The target is a DUF1491 family protein from Alphaproteobacteria, and the sequence shown may be a single domain of it. The binding site is mostly loop, rich in aspartate, with a short helical segment and a little strand. The binder is an antibody Fv, numbered sequentially along each chain. All structures and outcomes here are model-based predictions, and none has been tested experimentally.

Target sequence: MRMPRLTSRFFVSALVRQVFTAGSFAATTRKGAEEAGVVFVLVDRMDGTVDLYGPAPQAFMDTAADDRAFELLISQGAREDAQARLESEKRMDPDFWVVEIESKGGTDLLQVVDTGA

Starting antibody: VH: QVQLVQSGAEVKKPGASVKVSCKASGYTFTKYFSHWVRQAPGQGLEWMGRINPRNGNTKYAPRLQDRVTMTRDTSTSTVYMELSSLRSEDTAVYYCASSQVPDYYWGQGTTVTVSS VL: DVVMTQSPLSLPVTLGQPASISCKSSQSLPPNDGKRAFNWFQQRPGQSPRRLIYQASKRAPGVPDRFSGSGSGTDFTLKISRVEAEDVGVYYCLQYFQALGLFGQGTRLEIK

Predicted starting complex, target first:
């Protein structure tokens, strides 16, 4: 029997716990809609750059079967650019979550699909 | 450096099964979907399916769904594709692939020949 | 079922001249989602395929700028501004939809 997909609140909580278990730091810096709010992940690479991840395009996903996957929107960019991108998303849909992770070299804890940055 | 190294060529009789392996290195195995694509002689590319190596979830091409099984072993960073009830039209080169931003990596291919 | 149809299937081109390859889906796909999951591949004789274009219009690393992609929805186009001898091979579109990968049938490019 396939497990149901986690709500956004539970997914974010689990991700933060996984980051801590892996020895890095994470925090939820923006709370969104608890059931199905879109999740963005901002990774501080600890070298003056950030990575920004957003939800994967539905074209890659079997929504009935797959867990959440992510698209790399900004790779090793300026934090200001990531913040501007999130402000743009806020105008479209203000109910999204942001998790911020501090991890040298980026994170391997996210499932990533091929879209490019 | 990313590498996908596949198992060797196979010769099979109709009705048998074949299992091809693809060992990944140079990247975090569980981070990206693994795909299988085949190409019959003189023909185009046919997408067979993909597996999420993090949790083992699969999606198969509808034409092959009844005969294909994809699995993985995270301890060896290896994906497997098994095709059952082989027919002569299954004669092809079988590729594993990993789509990783911005690159797309292919295994070297595994020739499977189905003949009586 | 969604089918990706390429045209032409055979494309003889004079060196230095432009080339254009079309890939059309059999039904309308969400515009942004479809575009973000659309790719072009090149397969040179005797080689594994390589990606040329991703997200319909972005060149993969190492791909010369004479290659460009465009399109959205049902219609996508690959263009080569000036064909070189090394461009001989078969070109495939690949559209992801509902986790399925959907290859076009291929376009064989030849120097005439």

At the outset, the heavy chain lies mainly along target residues Thr107 to Gly116 and also forms salt bridges with Asp62 and Asp66. The light chain covers target Pro57 to Asp62 and reaches Glu71 and Asp114 to Gly116. Each design adds one mutation to the parent sequence, meaning the best sequence found up to that point.

## Design 1: light-chain Phe97

Is arginine in place of light-chain Phe97 tolerated without loss of predicted affinity? No, the model expects affinity to fall, and the parent sequence stays.

This CDR-L3 residue makes a backbone-to-backbone hydrogen bond with target Ala59, which arginine preserves. The new charge finds no partner, acidic as the site is. Elsewhere, heavy-chain Thr30 and Arg54 gain contacts with target Gln111, but Arg54 loses its bonds to the backbone of Asp108 and Leu110, and light-chain Tyr54 leaves target Thr115. The cost may therefore be indirect.

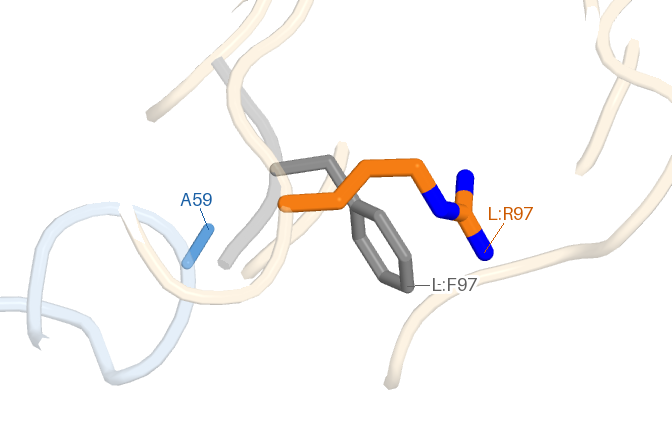
Arginine (orange) in place of light-chain Phe97 (gray), with target Ala59 in blue. Here and below, any dashes link polar atoms that lie close in one sampled model; the text follows the consensus of the predictions, so the two can differ.

## Design 2: heavy-chain Thr30

With valine in place of heavy-chain Thr30, is the antibody expected to keep, gain or lose binding? It is likely to gain binding, and this design becomes the parent sequence.

Threonine, in CDR-H1, only grazes target Gln111. With valine, the backbone at this position hydrogen-bonds to Gln111, and heavy-chain Arg54 adds a bond to the same residue. Valine keeps threonine's branched shape but has a methyl instead of the hydroxyl. Since neither new bond uses its side chain, it probably helps by positioning the loop.

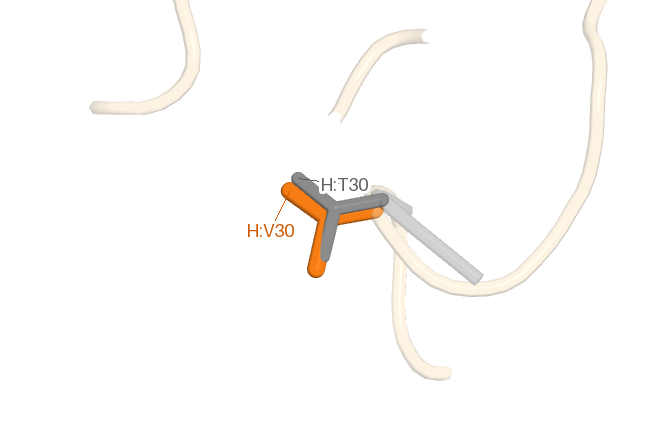
Valine in place of heavy-chain Thr30, with no target residue near enough to be drawn.

## Design 3: light-chain Tyr96

Would valine in place of light-chain Tyr96 give a better predicted binder? No, a far worse one.

The CDR-L3 tyrosine rests against Ala59 and Phe60 in the target's helix, whereas valine reaches only Phe60. Light-chain Asp33 also loses its contact with target Pro57 and its bond to the Gln58 backbone, and heavy-chain Arg54 releases target Gln111. Hydrophobicity alone seems insufficient here, with the ring's breadth needed to cover both helix residues.

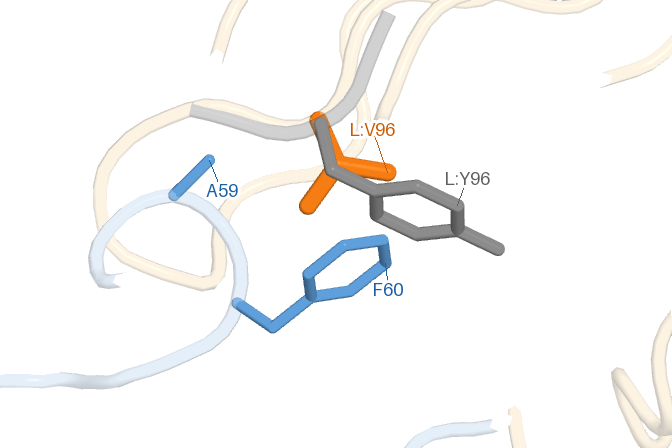
Valine in place of light-chain Tyr96, beside target Ala59 and Phe60.

## Design 4: heavy-chain Val30

Would alanine in place of heavy-chain Val30 change how the antibody is predicted to bind? Yes, it is expected to bind more weakly, so valine stays.

Both bonds to target Gln111 that arrived with valine disappear, one from this residue's backbone and one from heavy-chain Arg54. Alanine is too small and threonine perhaps too polar, which suggests that the loop sits best with some nonpolar bulk here.

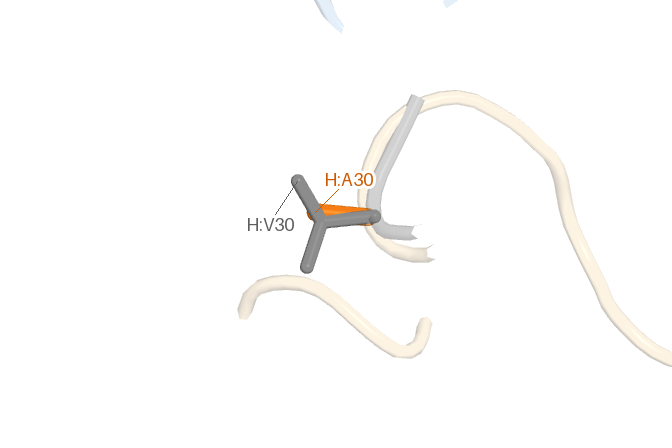
Alanine in place of heavy-chain Val30, with no target residue within drawing range.

## Design 5: heavy-chain Asn55

Is serine in place of heavy-chain Asn55 tolerated without loss of predicted affinity? Yes, and computed affinity even improves. Serine joins Val30 in the parent sequence.

Both side chains hydrogen-bond from CDR-H2 to target Asp67, and no other contact changes. A short hydroxyl is a good partner for a carboxylate and may fit more easily than an amide, but the contacts themselves do not explain the gain.

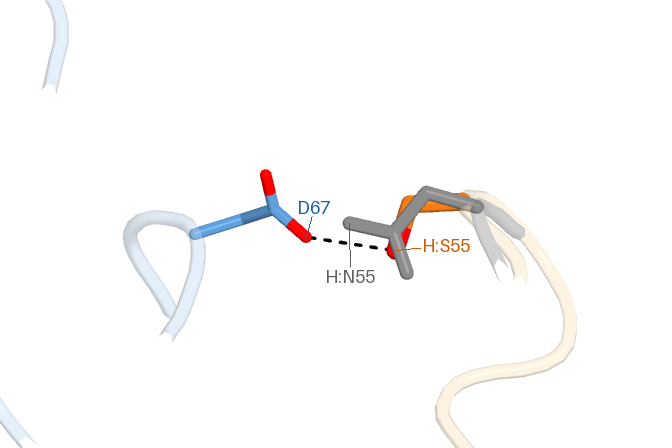
Serine in place of heavy-chain Asn55, next to target Asp67.

## Design 6: light-chain Ala99

Is proline in place of light-chain Ala99 expected to preserve, strengthen or weaken binding? It is likely to weaken binding severely.

The CDR-L3 alanine nestles against target Met61 and Asp62 and shares a backbone hydrogen bond with Ala59. With proline, the model cannot place the antibody reliably, so there are no new contacts to compare. Proline lacks an amide hydrogen and restricts the backbone, and either property could disrupt the pairing with Ala59.

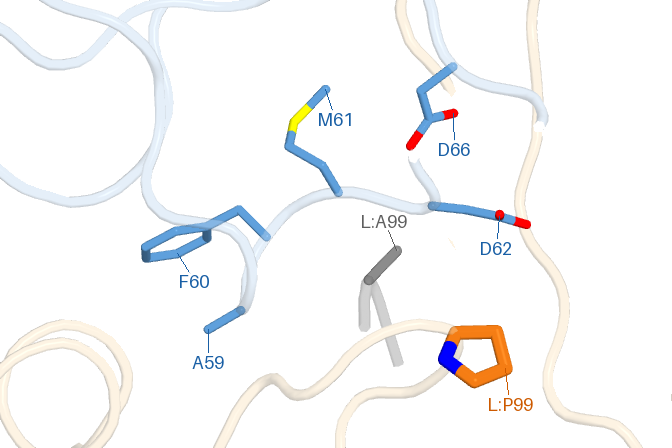
Proline in place of light-chain Ala99, overlaid on the parent sequence's pose, with target Ala59, Phe60, Met61, Asp62 and Asp66.

## Design 7: heavy-chain Tyr32

Would threonine in place of heavy-chain Tyr32 make a better binder, according to the model? No, a worse one.

This CDR-H1 tyrosine lies against target Val112, while threonine only brushes Val112 and Gln111. Heavy-chain Lys59 gains packing with target Asp62, but Arg54 comes off target Leu109 and Ser55 loses its bond to Asp67. The small polar side chain probably cannot replace the surface that a ring offers to a nonpolar valine.

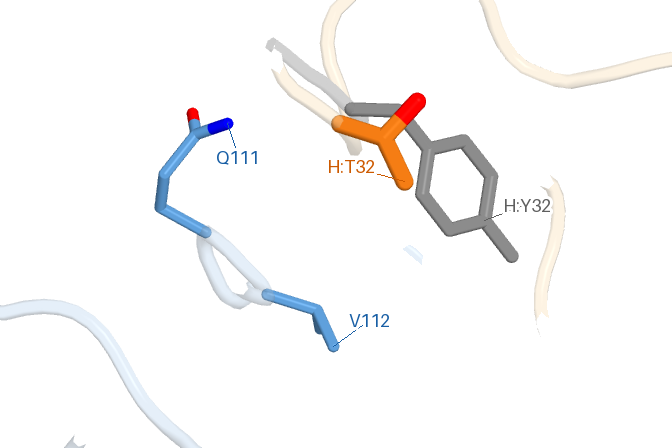
Threonine in place of heavy-chain Tyr32, near target Gln111 and Val112.

## Design 8: light-chain Arg36

Would threonine in place of light-chain Arg36 make any difference to modelled binding? Yes, binding is predicted to weaken.

The CDR-L1 arginine lies against target Pro57 and forms a salt bridge with Glu71. Threonine, short and neutral, keeps no consistent contact, and light-chain Asp33 also loses its hold on target Pro57 and its bond to the Ala59 backbone. New contacts from light-chain Asn32 to target Gln58, light-chain Lys35 to Pro57 and heavy-chain Ser99 to Asp114 apparently fail to compensate for the lost reach and charge.

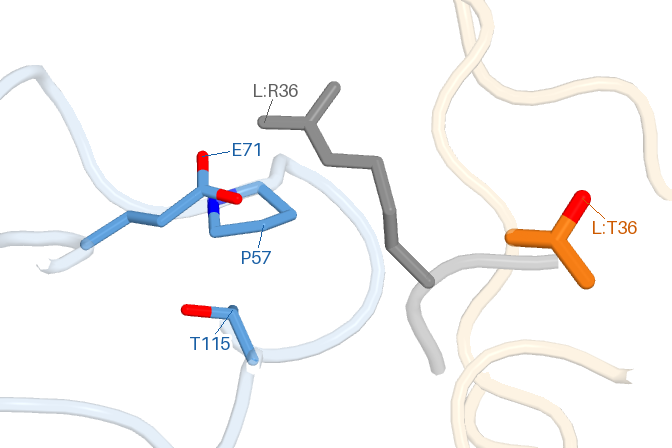
Threonine in place of light-chain Arg36, with target Pro57, Glu71 and Thr115.

## Design 9: light-chain Phe97

Can the antibody take alanine in place of light-chain Phe97 without losing predicted affinity? No, computed affinity drops.

In the current parent sequence, phenylalanine hardly meets target Ala59, and alanine actually restores the backbone hydrogen bond, so the contacts do not account for the loss. Since arginine also fares worse here, the ring may support CDR-L3 from within the antibody.

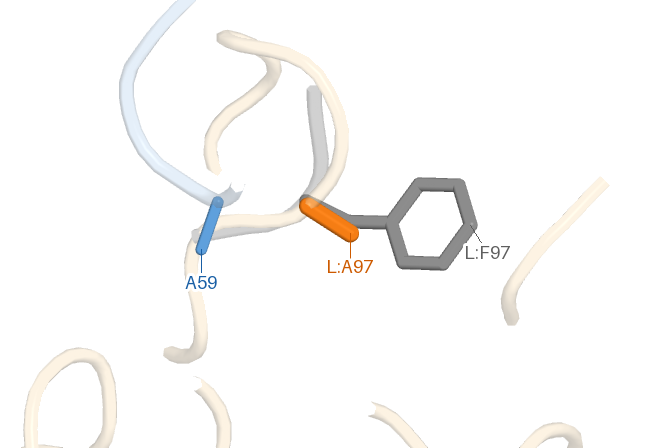
Alanine in place of light-chain Phe97, beside target Ala59.

## Design 10: heavy-chain Arg54

Should lysine in place of heavy-chain Arg54 be expected to keep, gain or lose binding? It is likely to lose binding.

From CDR-H2, arginine hydrogen-bonds to the backbone of target Asp108 and Leu110, bonds to Gln111 and rests on Leu109. Lysine retains the charge but only skims Leu109 and Gln111. Heavy-chain Lys31 loses bonds to target Thr107 and Gln111, and heavy-chain Asn52 leaves Gln111, although Phe33 gains target Met61. Arginine's flat guanidinium can donate to several acceptors across a loop, which a single amino group probably cannot match.

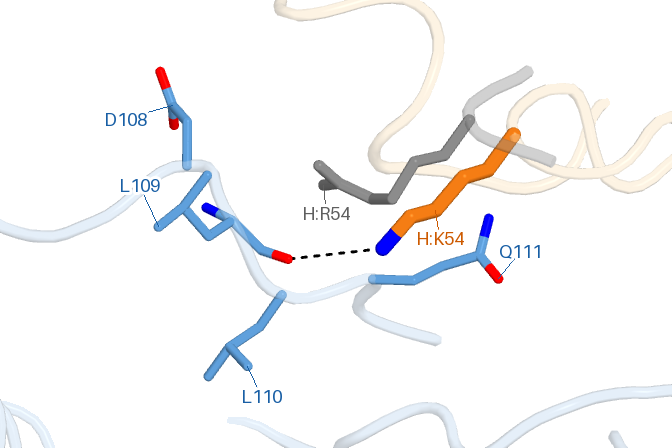
Lysine in place of heavy-chain Arg54, alongside target Asp108, Leu109, Leu110 and Gln111.

## Design 11: light-chain Tyr96

Would glutamate in place of light-chain Tyr96 yield a stronger predicted binder? No, a much weaker one.

Like valine, glutamate keeps the contact with target Phe60 and gives up Ala59. It also brings a negative charge close to target Asp114, so repulsion probably adds to the loss of the ring. Heavy-chain Arg50 and Lys59 gain contacts with target Phe60 and Asp62 respectively, while Ser55 loses its bond to Asp67.

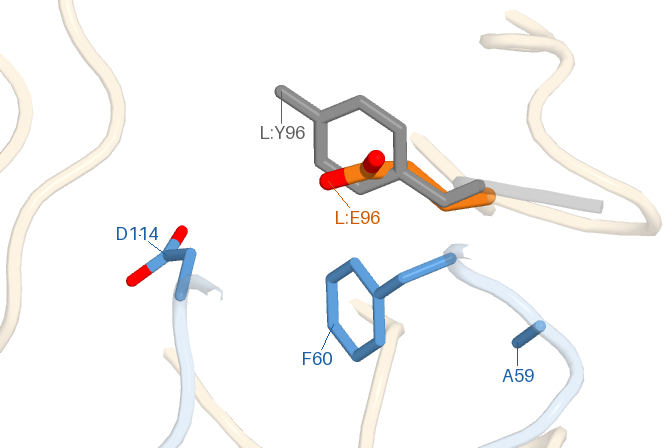
Glutamate in place of light-chain Tyr96, with target Ala59, Phe60 and Asp114.

## Design 12: light-chain Tyr96

Would asparagine in place of light-chain Tyr96 alter predicted binding? Yes, the antibody is expected to bind more weakly, though the loss is smaller than with valine or glutamate.

The pose shifts. Asparagine gives up target Ala59, touches Phe60, Gly116 and Ala117, and hydrogen-bonds to the Thr115 backbone. The heavy chain gains contacts with target Ala65 and Ala117, rearranges around Gln111 and loses the bond from Arg54 to the Asp108 backbone. The new contacts may soften the loss, but all three replacements forfeit packing on Ala59, pointing to the tyrosine ring as the missing feature.

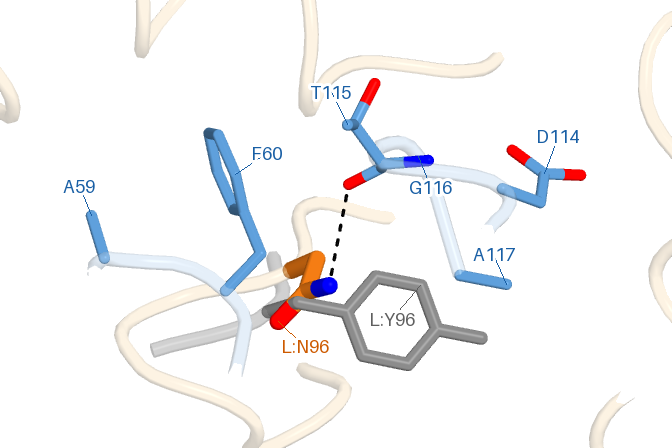
Asparagine in place of light-chain Tyr96, with target Ala59, Phe60 and Asp114 to Ala117.

## Design 13: heavy-chain Arg54

Is leucine in place of heavy-chain Arg54 tolerated without loss of modelled affinity? No, predicted affinity falls sharply.

No dependable pose emerges, so the explanation rests on chemistry. Leucine might suit target Leu109, but its side chain cannot make arginine's hydrogen bonds to Asp108, Leu110 and Gln111. Together with the milder loss for lysine, this suggests that the position needs a long, charged hydrogen-bond donor.

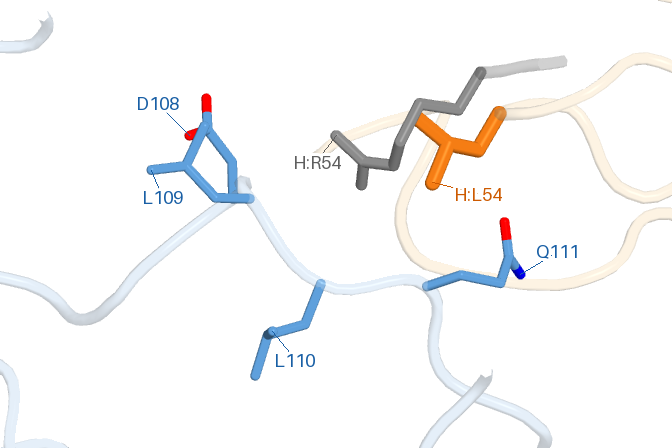
Leucine in place of heavy-chain Arg54, shown with target Asp108, Leu109, Leu110 and Gln111.

## Design 14: heavy-chain Arg50

With lysine in place of heavy-chain Arg50, is binding predicted to hold, rise or fall? It is likely to fall, and the parent sequence is retained.

This CDR-H2 arginine forms a salt bridge with target Asp66, whereas lysine bonds to the Phe60 backbone instead. Heavy-chain Asn52 and Asn57 pick up contacts with target Asp67, yet these apparently do not replace the bridge. Here too, keeping the charge does not keep the interaction.

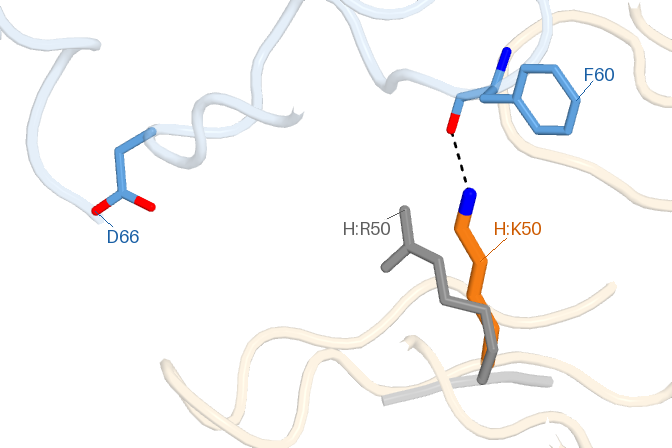
Lysine in place of heavy-chain Arg50, with target Phe60 and Asp66.

## What the predictions favor

The best sequence overall is design 5, with valine in place of heavy-chain Thr30 and serine in place of heavy-chain Asn55. It is predicted to bind better than the starting antibody, and its interface is modelled with confidence.

Final antibody: VH: QVQLVQSGAEVKKPGASVKVSCKASGYTFVKYFSHWVRQAPGQGLEWMGRINPRSGNTKYAPRLQDRVTMTRDTSTSTVYMELSSLRSEDTAVYYCASSQVPDYYWGQGTTVTVSS VL: DVVMTQSPLSLPVTLGQPASISCKSSQSLPPNDGKRAFNWFQQRPGQSPRRLIYQASKRAPGVPDRFSGSGSGTDFTLKISRVEAEDVGVYYCLQYFQALGLFGQGTRLEIK

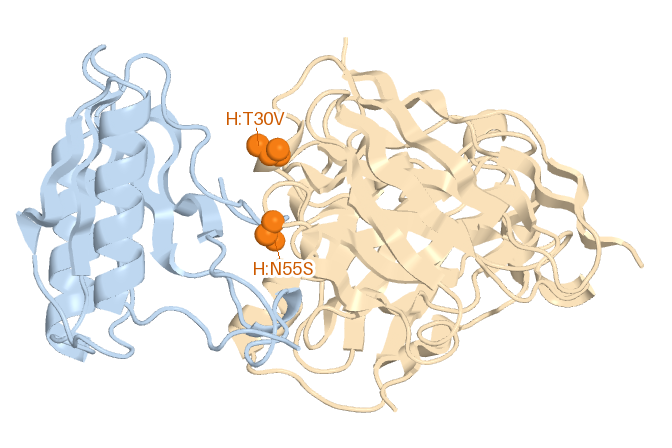
The whole final complex, with the target in pale blue, the antibody in pale orange and the side chains that differ from the start as orange spheres.

Along the target loop from Thr107 to Val112, the predictions favor arginine at heavy-chain 54 for its several hydrogen bonds, tyrosine at heavy-chain 32 to cover Val112, and valine at heavy-chain 30, which seems to position the backbone for Gln111. Heavy-chain Lys31 also makes extensive contacts here, though it is never varied.

Around the target's helix, they favor tyrosine at light-chain 96 across Ala59 and Phe60, phenylalanine at light-chain 97, and alanine at light-chain 99, whose backbone pairs with Ala59. The target's acidic residues are best met by arginine at heavy-chain 50 for Asp66, arginine at light-chain 36 for Glu71, and a small hydroxyl at heavy-chain 55 for Asp67.

The predictions argue against shrinking these aromatic rings, treating lysine as equivalent to arginine, or placing a negative charge near target Asp114. They also strongly disfavor proline at light-chain 99 and leucine at heavy-chain 54.